# Shaping a helical minibinder against a DUF4180 protein

The target was a DUF4180 domain-containing protein from Bacteroidota, and the binder was a helical protein of 68 residues. All structures and binding effects described here were computed, not measured.

Target sequence: MEIQFEFYENGETKVAELLSRTLIHSAAEMLDIMMGAYYQGASSLIIHQGHLSGSFFDLKTGVAGDILQKFSTYRMRLAIIGKFDNFSSKSLADFIRESNKFGRINFCGNIEEARLALSK

Starting design: MKISEKEFEELVERVLENVEEMSREEVERAVKAIRAYVRQHPSPRSMVRLAKVYSKLAEYDEYLDILQ

The two are predicted to dock like this:
Amino acid sequence: MEIQFEFYENGETKVAELLSRTLIHSAAEMLDIMMGAYYQGASSLIIHQGHLSGSFFDLKTGVAGDILQKFSTYRMRLAIIGKFDNFSSKSLADFIRESNKFGRINFCGNIEEARLALSK
Amino acid sequence: MKISEKEFEELVERVLENVEEMSREEVERAVKAIRAYVRQHPSPRSMVRLAKVYSKLAEYDEYLDILQ
């Protein structure tokens, strides 16, 4: 299956938005997508909540932490567009808050918020 | 390579603030200990602290192999 991106110029940075309807189950699968965007010149990636399997949002699986480490290693930033105010887990809410504060992985409500987060 | 929460925080701060004063062996030991702590105590805070360490070390070509 071909992975397709839409690219945005965000000041001096290039941002890739994942267009393909793929489901990412692991840090290894995310790395493949991240590197695809990286080799096309992007320093940031935008995905949608629906691109992520439920395992990402269950912190005890380790998937979110592993993905955070990959983006940190490669100095890429990620924005995830979705609805995050309905999550009842205290651990997930804490992770979203800490992650948004750090800015490596950003949880945003729409494309405008995502592009703003990635411009910082 | 089991460390306390206090030792974890001290190692993290040393890498973030003083990595240029550390030998390669010291950096390798610190990263190994920090990773082990986060594996044993996986929390939003500990995971983000490890990611900050990785972001810092990724600024240095000589340490990229440690992060792989």

The binder lay against the target mainly through its third helix. At one end, Pro44 and Met47 met a patch around the target's Leu59 and Phe95. In the middle, Val48, Ala51 and Lys52 gathered around the target's Phe102, while Leu50 and Tyr54 rested on its Gln69. Farther along, Ala58 and the fourth helix's Leu67 reached the target's Thr73.

Each trial introduced mutations into the working design, the best binder so far, and was judged against it.

## Trial 1: Phenylalanine in place of Met47, arginine in place of Leu50 and Leu64

Met47 touched the target's Leu59 and Phe95, Leu50 touched its Gln69, and Leu64 had no stable contact. The modelled interaction got stronger, and this variant became the working design.

Phe47 kept methionine's partners and added the target's Gly65, where the absence of a side chain may leave room for a ring. Arg50 formed a salt bridge with the target's Asp66 and hydrogen bonds to its Gln69 and Gly65 backbone. Arg64 lay near the target's like-charged Arg75. No mutation could take sole credit.

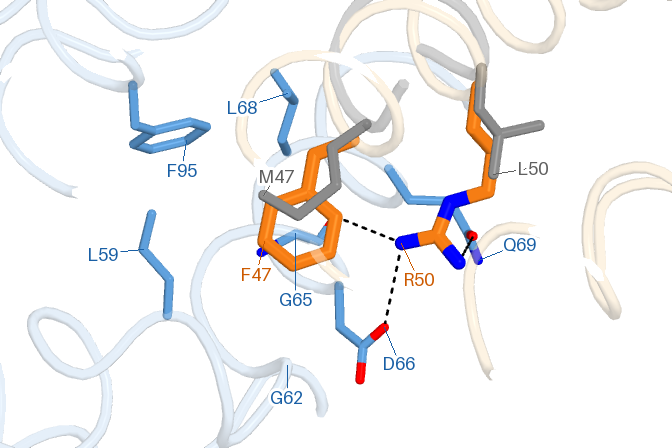
Positions 47 and 50 near the target's Leu59, Asp66, Gln69 and Phe95, with methionine and leucine in gray, their replacements phenylalanine and arginine in orange, and target residues in blue. Throughout, dashed lines are the polar contacts of just the one model drawn; the description keeps to bonds found in a majority of the models.

## Trial 2: Glutamate in place of Pro44, valine in place of Ser55, aspartate in place of Glu59

Pro44 sat against the target's Leu59, Ser91, Asp94 and Phe95. Ser55 hydrogen-bonded to its Arg104, and Glu59 grazed its Arg75. The combination was predicted to be severely damaging, and no reliable binding arrangement emerged. A carboxylate beside the target's Asp94 may have been repelled, and valine could not supply serine's hydrogen bond.

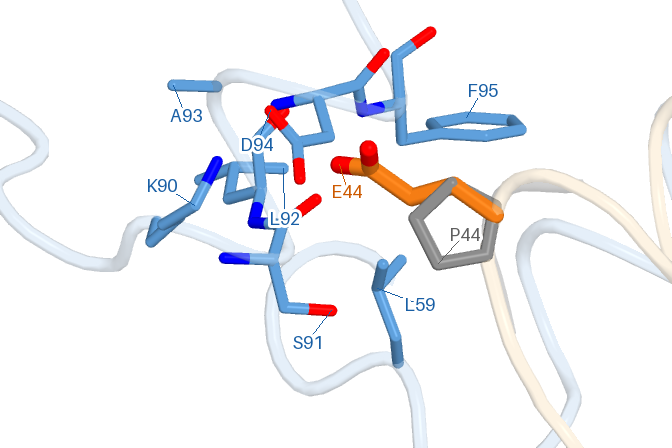
Glutamate in place of Pro44, overlaid on the earlier pose near the target's Leu59, Asp94 and Phe95.

## Trial 3: Glutamate in place of Val48

Val48 lay against the target's Glu98 and Phe102. This single mutation was predicted to weaken binding greatly, leaving the binder without a dependable placement. It probably set one negative charge against another while removing nonpolar cover from the target's ring.

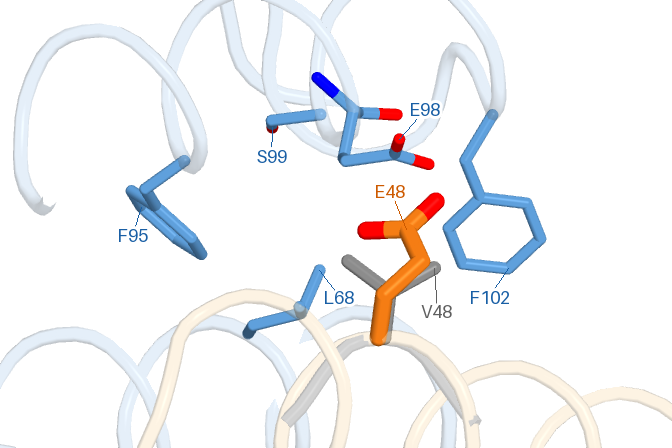
Glutamate in place of Val48, overlaid on the earlier pose near the target's Glu98 and Phe102.

## Trial 4: Phenylalanine in place of Tyr54

Tyr54 rested on the target's Gln69. The mutation was expected to help and was carried forward. Phe54 touched the same residue, so the contacts did not explain the gain. Possibly the hydroxyl had been partly shielded from water without a compensating partner.

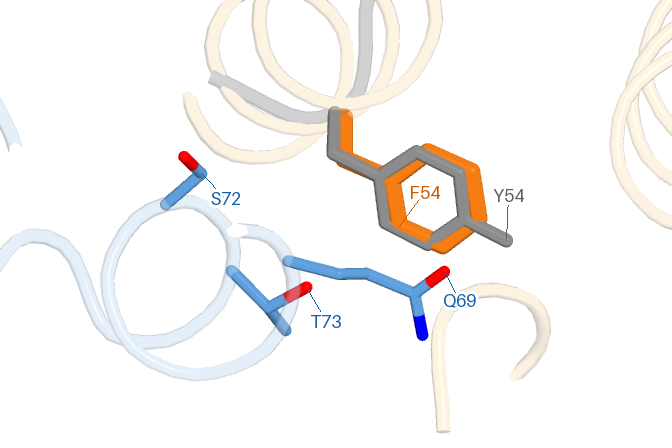
Phenylalanine in place of Tyr54 beside the target's Gln69, Ser72 and Thr73.

## Trial 5: Asparagine in place of Phe47, methionine in place of Arg50, arginine in place of Ser55

Phe47 covered the target's Leu59, Gly65 and Phe95, Arg50 paired with its Asp66, and Ser55 bonded to its Arg104. The modelled interaction got much weaker, with no trustworthy pose. Plausible causes included a small polar amide on a nonpolar patch and a new positive charge near the target's Arg104.

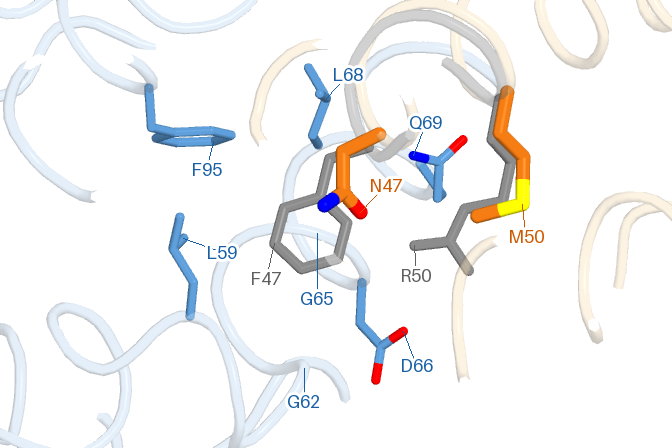
Asparagine in place of Phe47 and methionine in place of Arg50, near the target's Leu59, Asp66 and Phe95.

## Trial 6: Leucine in place of Pro44, phenylalanine in place of Ala51, asparagine in place of Lys52

Pro44 adjoined the target's Phe95, Ala51 fitted against its Leu68 and Phe102, and Lys52 also touched Phe102. These mutations were expected to hurt badly, and the binder found no convincing position. A ring may have been too large for alanine's space, although the other mutations could have contributed.

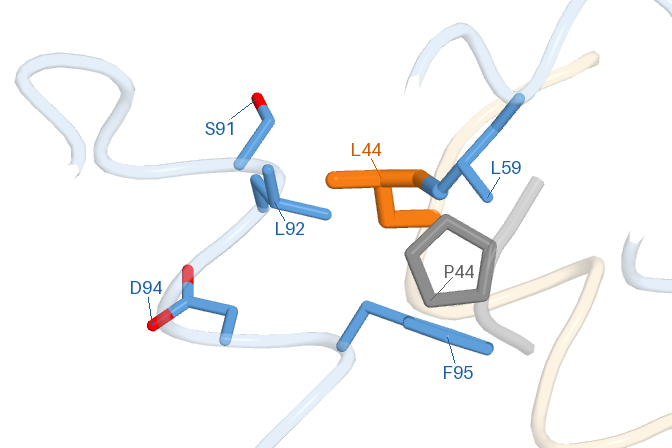
Leucine in place of Pro44 near the target's Leu59, Ser91 and Phe95.

## Trial 7: Isoleucine in place of Val48, arginine in place of Lys52, asparagine in place of Glu59

Val48 and Lys52 flanked the target's Phe102, with Val48 also meeting its Glu98, while Glu59 only brushed its Arg75. The set was predicted to strengthen binding and entered the working design.

All three positions kept their partners. Isoleucine's extra carbon may have filled the space better, and arginine's flat end can lie against aromatic rings, but neither effect was isolated.

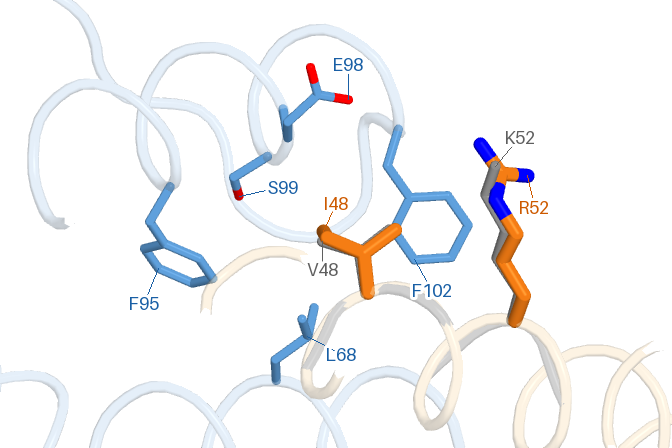
Isoleucine in place of Val48 and arginine in place of Lys52, near the target's Glu98 and Phe102.

## Trial 8: Methionine in place of Leu67

Leu67 leaned on the target's Thr73. Methionine was predicted to be tolerated, but offered no advantage and was not kept. It preserved that contact, suggesting some latitude in shape. Elsewhere, Asn59 gained a hydrogen bond to the target's Arg75, while Ala58 left its Thr73.

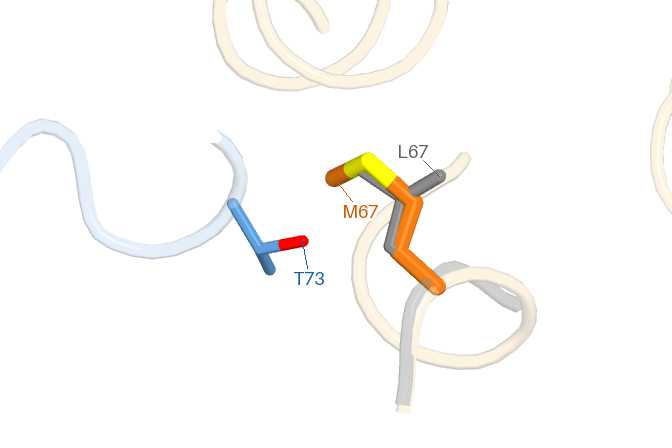
Methionine in place of Leu67 beside the target's Thr73.

## Trial 9: Isoleucine in place of Arg50 and Leu67, alanine in place of Arg52

Arg50 made polar bonds to the target's Gly65, Asp66 and Gln69, Arg52 touched its Phe102, and Leu67 its Thr73. The modelled interaction stayed about level, so the working design stood.

Ile50 merely rested on the target's Gln69, and Ala52 still reached its Phe102. Ile67 and Arg64 gained hydrogen bonds with the target's Thr73, each involving backbone. Either these compensated, or the replaced arginines had contributed little.

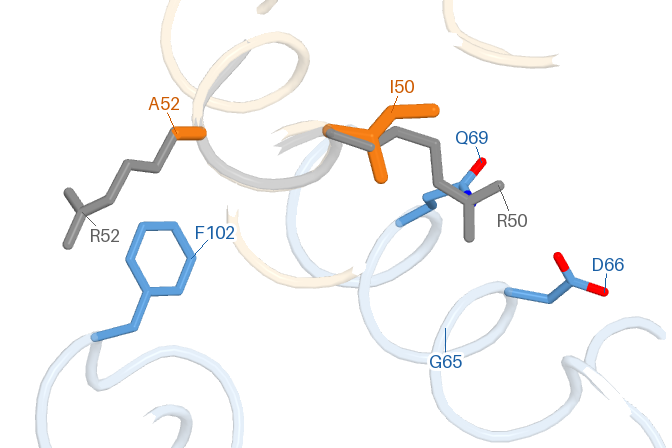
Isoleucine in place of Arg50 and alanine in place of Arg52, near the target's Asp66, Gln69 and Phe102.

## Trial 10: Arginine in place of Phe47, serine in place of Arg50, leucine in place of Gln68

Phe47 and Arg50 met the surface around the target's Gly65, and the binder's terminal Gln68 hydrogen-bonded to the target's Tyr74. Binding was predicted to weaken sharply, and no credible complex formed. Forcing a charge against the target's Leu59 and Phe95 was a likely cause.

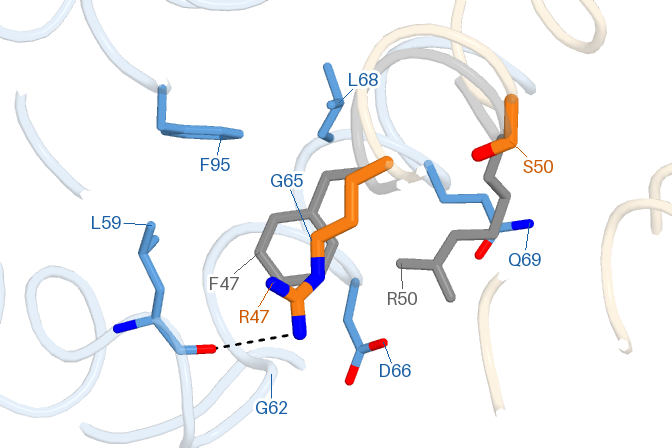
Arginine in place of Phe47 and serine in place of Arg50, near the target's Leu59, Asp66 and Phe95.

## Trial 11: Leucine in place of Arg50, lysine in place of Arg52, tyrosine in place of Phe54

Arg50 and Phe54 shared the target's Gln69, and Arg52 lay on its Phe102. Together the mutations were predicted to be highly damaging.

Those packing contacts survived, though position 50 lost its polar bonds. Restoring the hydroxyl reversed the gain of trial 4, but the contacts did not account for so large a decline.

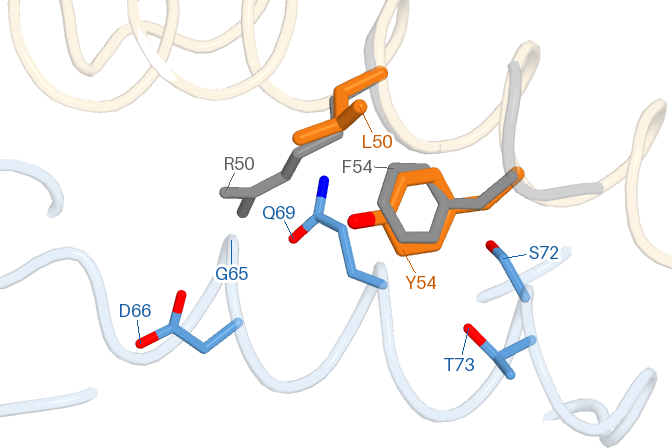
Leucine in place of Arg50 and tyrosine in place of Phe54, near the target's Asp66 and Gln69.

## Trial 12: Leucine in place of Phe47, alanine in place of Ser55, arginine in place of Gln68

Phe47 spanned the target's Leu59, Gly65 and Phe95, while Ser55 and Gln68 bonded to its Arg104 and Tyr74, respectively. The modelled interaction became far weaker.

Leu47 fell short of the target's Leu59, and both hydrogen bonds disappeared. The binder's Pro42 also left the target's Lys60, and Arg50 lost its salt bridge. The interface appeared to have loosened at several points.

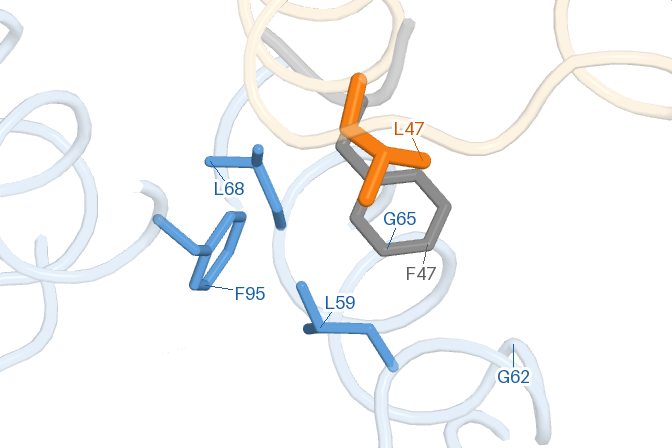
Leucine in place of Phe47 near the target's Leu59, Gly65 and Phe95.

## Trial 13: Tryptophan in place of Phe47, lysine in place of Arg52, glutamate in place of Ala58

Phe47 occupied the patch by the target's Phe95, Arg52 met its Phe102, and Ala58 sat against its Thr73 and Arg75. The variant was expected to hurt binding severely and could not be placed with confidence. Tryptophan or glutamate may have overfilled a close-fitting site.

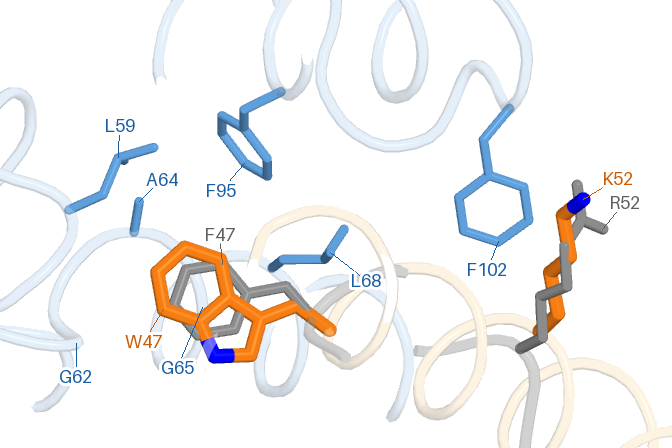
Tryptophan in place of Phe47 and lysine in place of Arg52, near the target's Leu59, Phe95 and Phe102.

## Trial 14: Glutamate in place of Arg50

Arg50 formed the salt bridge to the target's Asp66, with hydrogen bonds alongside. Reversing its charge left predicted binding essentially unchanged, and the mutation was not adopted.

Glu50 retained only packing on the target's Gln69, while Ile48 gained contact with its Ser99 and Ser55 bonded to its Ser72. The salt bridge thus seemed dispensable, perhaps because water competes effectively for exposed charges.

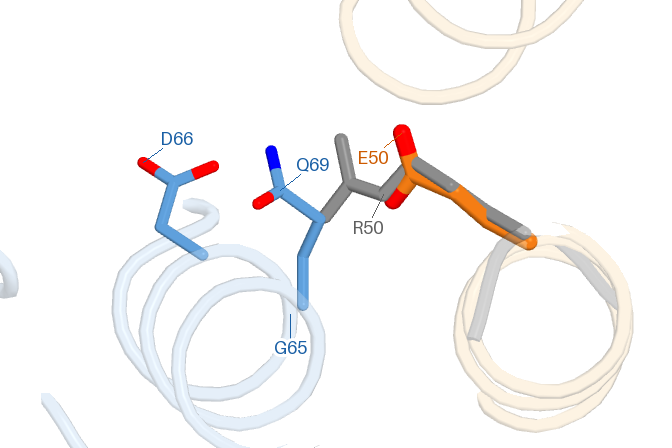
Glutamate in place of Arg50 near the target's Gly65, Asp66 and Gln69.

## Trial 15: Alanine in place of Ile48, lysine in place of Arg52, valine in place of Leu67

Ile48 and Arg52 bracketed the target's Phe102, and Leu67 touched its Thr73. A large loss of binding was predicted.

Positions 48, 51 and 52 all lost hold of the target's Phe102, Val67 barely reached the target, and Ser55 no longer bonded to its Arg104. Smaller side chains probably left the interface underpacked.

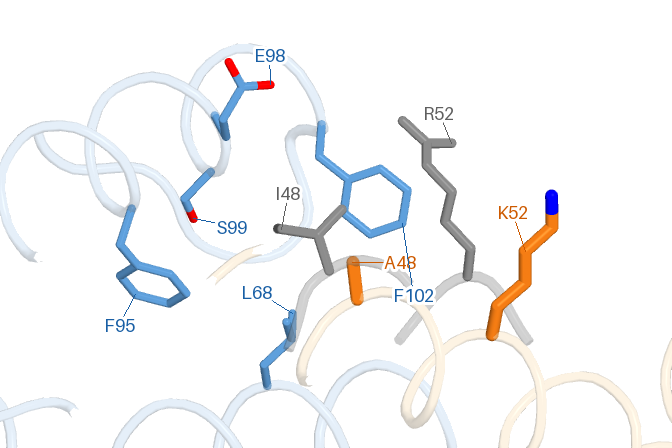
Alanine in place of Ile48 and lysine in place of Arg52, near the target's Glu98 and Phe102.

## Trial 16: Leucine in place of Arg64

Arg64 sat near the target's positively charged Arg75. The return to leucine was predicted to be neutral, and arginine stayed. Leu64 made no lasting contact, suggesting that the repulsion was minor and that this position had added little in trial 1.

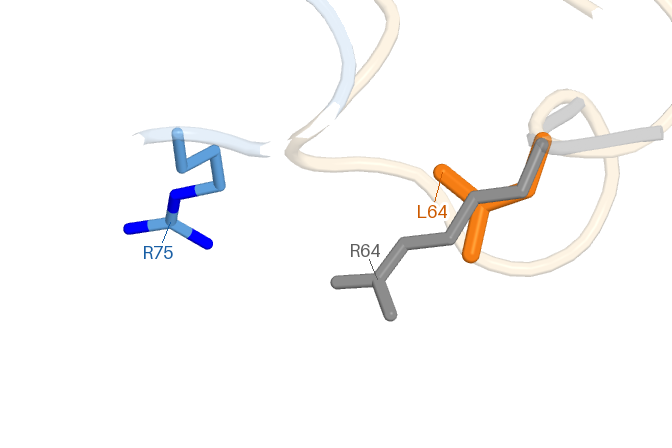
Leucine in place of Arg64 near the target's Arg75.

## Trial 17: Leucine in place of Arg50, glycine in place of Ala51, glutamine in place of Arg64

Arg50 bonded around the target's Asp66, Ala51 touched its Leu68 and Phe102, and Arg64 neighboured its Arg75. The mutations were predicted to be tolerated, without displacing the working design.

Leu50 rested on the target's Gln69, and Gln64 grazed its Thr73. Gly51 exchanged packing for a backbone hydrogen bond to the target's Ser72. Phe47 and Ile48 gained contacts, perhaps because the helix settled closer, while Leu67 lost its own.

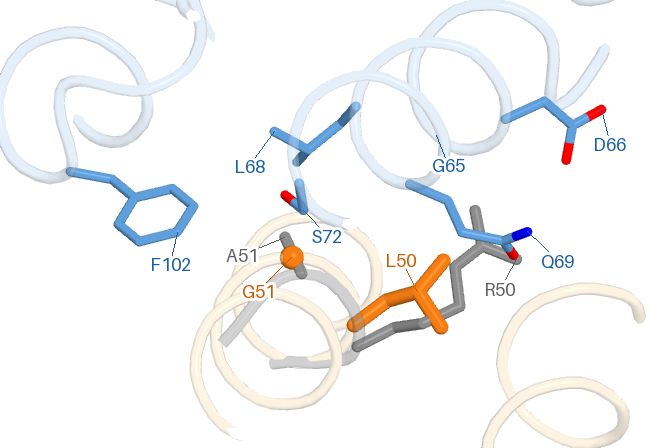
Leucine in place of Arg50 and glycine in place of Ala51, near the target's Leu68, Gln69, Ser72 and Phe102.

## Trial 18: Glutamate in place of Pro44, glutamine in place of Arg50, leucine in place of Phe54

Pro44 lay by the target's Asp94 and Phe95, while Arg50 and Phe54 held its Gln69. The modelled interaction got much weaker.

The binder adopted a different pose, with Glu44 bonding to the target's Ser72 and Arg104, and Gln50 and Leu54 making no stable contact. The new salt bridge apparently could not replace the original fit.

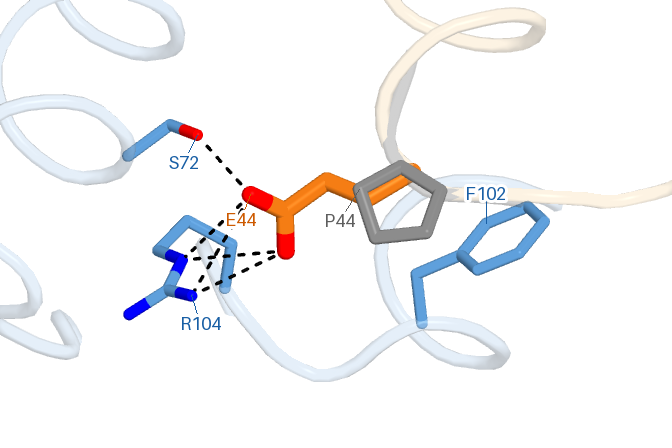
Glutamate in place of Pro44 near the target's Ser72, Phe102 and Arg104, with the old binder overlaid on the new pose.

## Trial 19: Tyrosine in place of Phe47, methionine in place of Phe54, arginine in place of Gln68

Phe47 covered the target's Leu59, Gly65 and Phe95, Phe54 touched its Gln69, and Gln68 bonded to its Tyr74. The combination was expected neither to help nor to hurt, and was not retained.

Tyr47 preserved the ring's contacts and added a hydrogen bond to the target's Leu59 backbone. Met54 still met the target's Gln69, whose hydrogen bond passed from Arg50 to the binder's Arg35, and Arg68 only skimmed its Tyr74. Conserved packing probably explained the tolerance.

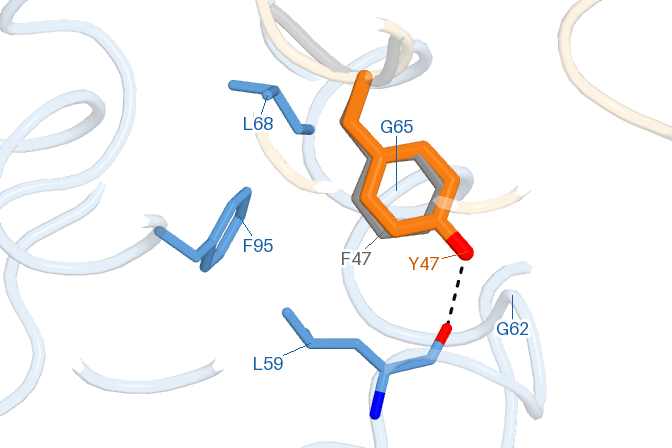
Tyrosine in place of Phe47 near the target's Leu59, Gly65 and Phe95.

## The final design

The best design was that of trial 7, carrying Phe47, Ile48, Arg50, Arg52, Phe54, Asn59 and Arg64. Its interface was modelled with confidence, and it was predicted to bind far better than the start.

Final sequence: MKISEKEFEELVERVLENVEEMSREEVERAVKAIRAYVRQHPSPRSFIRRARVFSKLANYDEYRDILQ

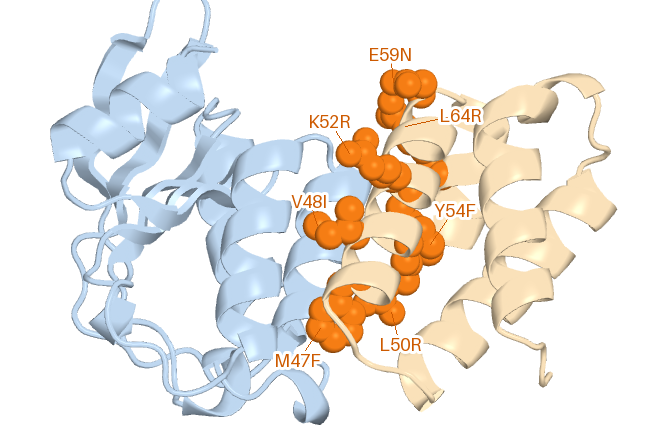
The final complex, with the target in pale blue, the binder in pale orange and the side chains that differ from the start as orange spheres.

## What this target wants from a binder

The predictions favored close nonpolar packing along the binder's third helix. Position 47 suited phenylalanine or tyrosine against the target's Leu59, Gly65 and Phe95. Position 48 suited isoleucine or valine beside the target's Glu98 and Phe102, and glutamate there should be avoided. At position 54, phenylalanine outperformed tyrosine over the target's Gln69, and methionine appeared acceptable.

The predictions also favored keeping Pro44, a tiny residue at 51, Ser55 and Ala58, although these were only changed in combinations. The same caution applied to avoiding asparagine, arginine, leucine or tryptophan at 47, alanine at 48 and a return to lysine at 52.

Positions 50 and 64 accepted varied chemistry, and 67 accepted leucine, methionine or isoleucine. Overall, the modelled interface depended more on well-fitted side chains around the target's Phe95 and Phe102 than on the salt bridge to its Asp66.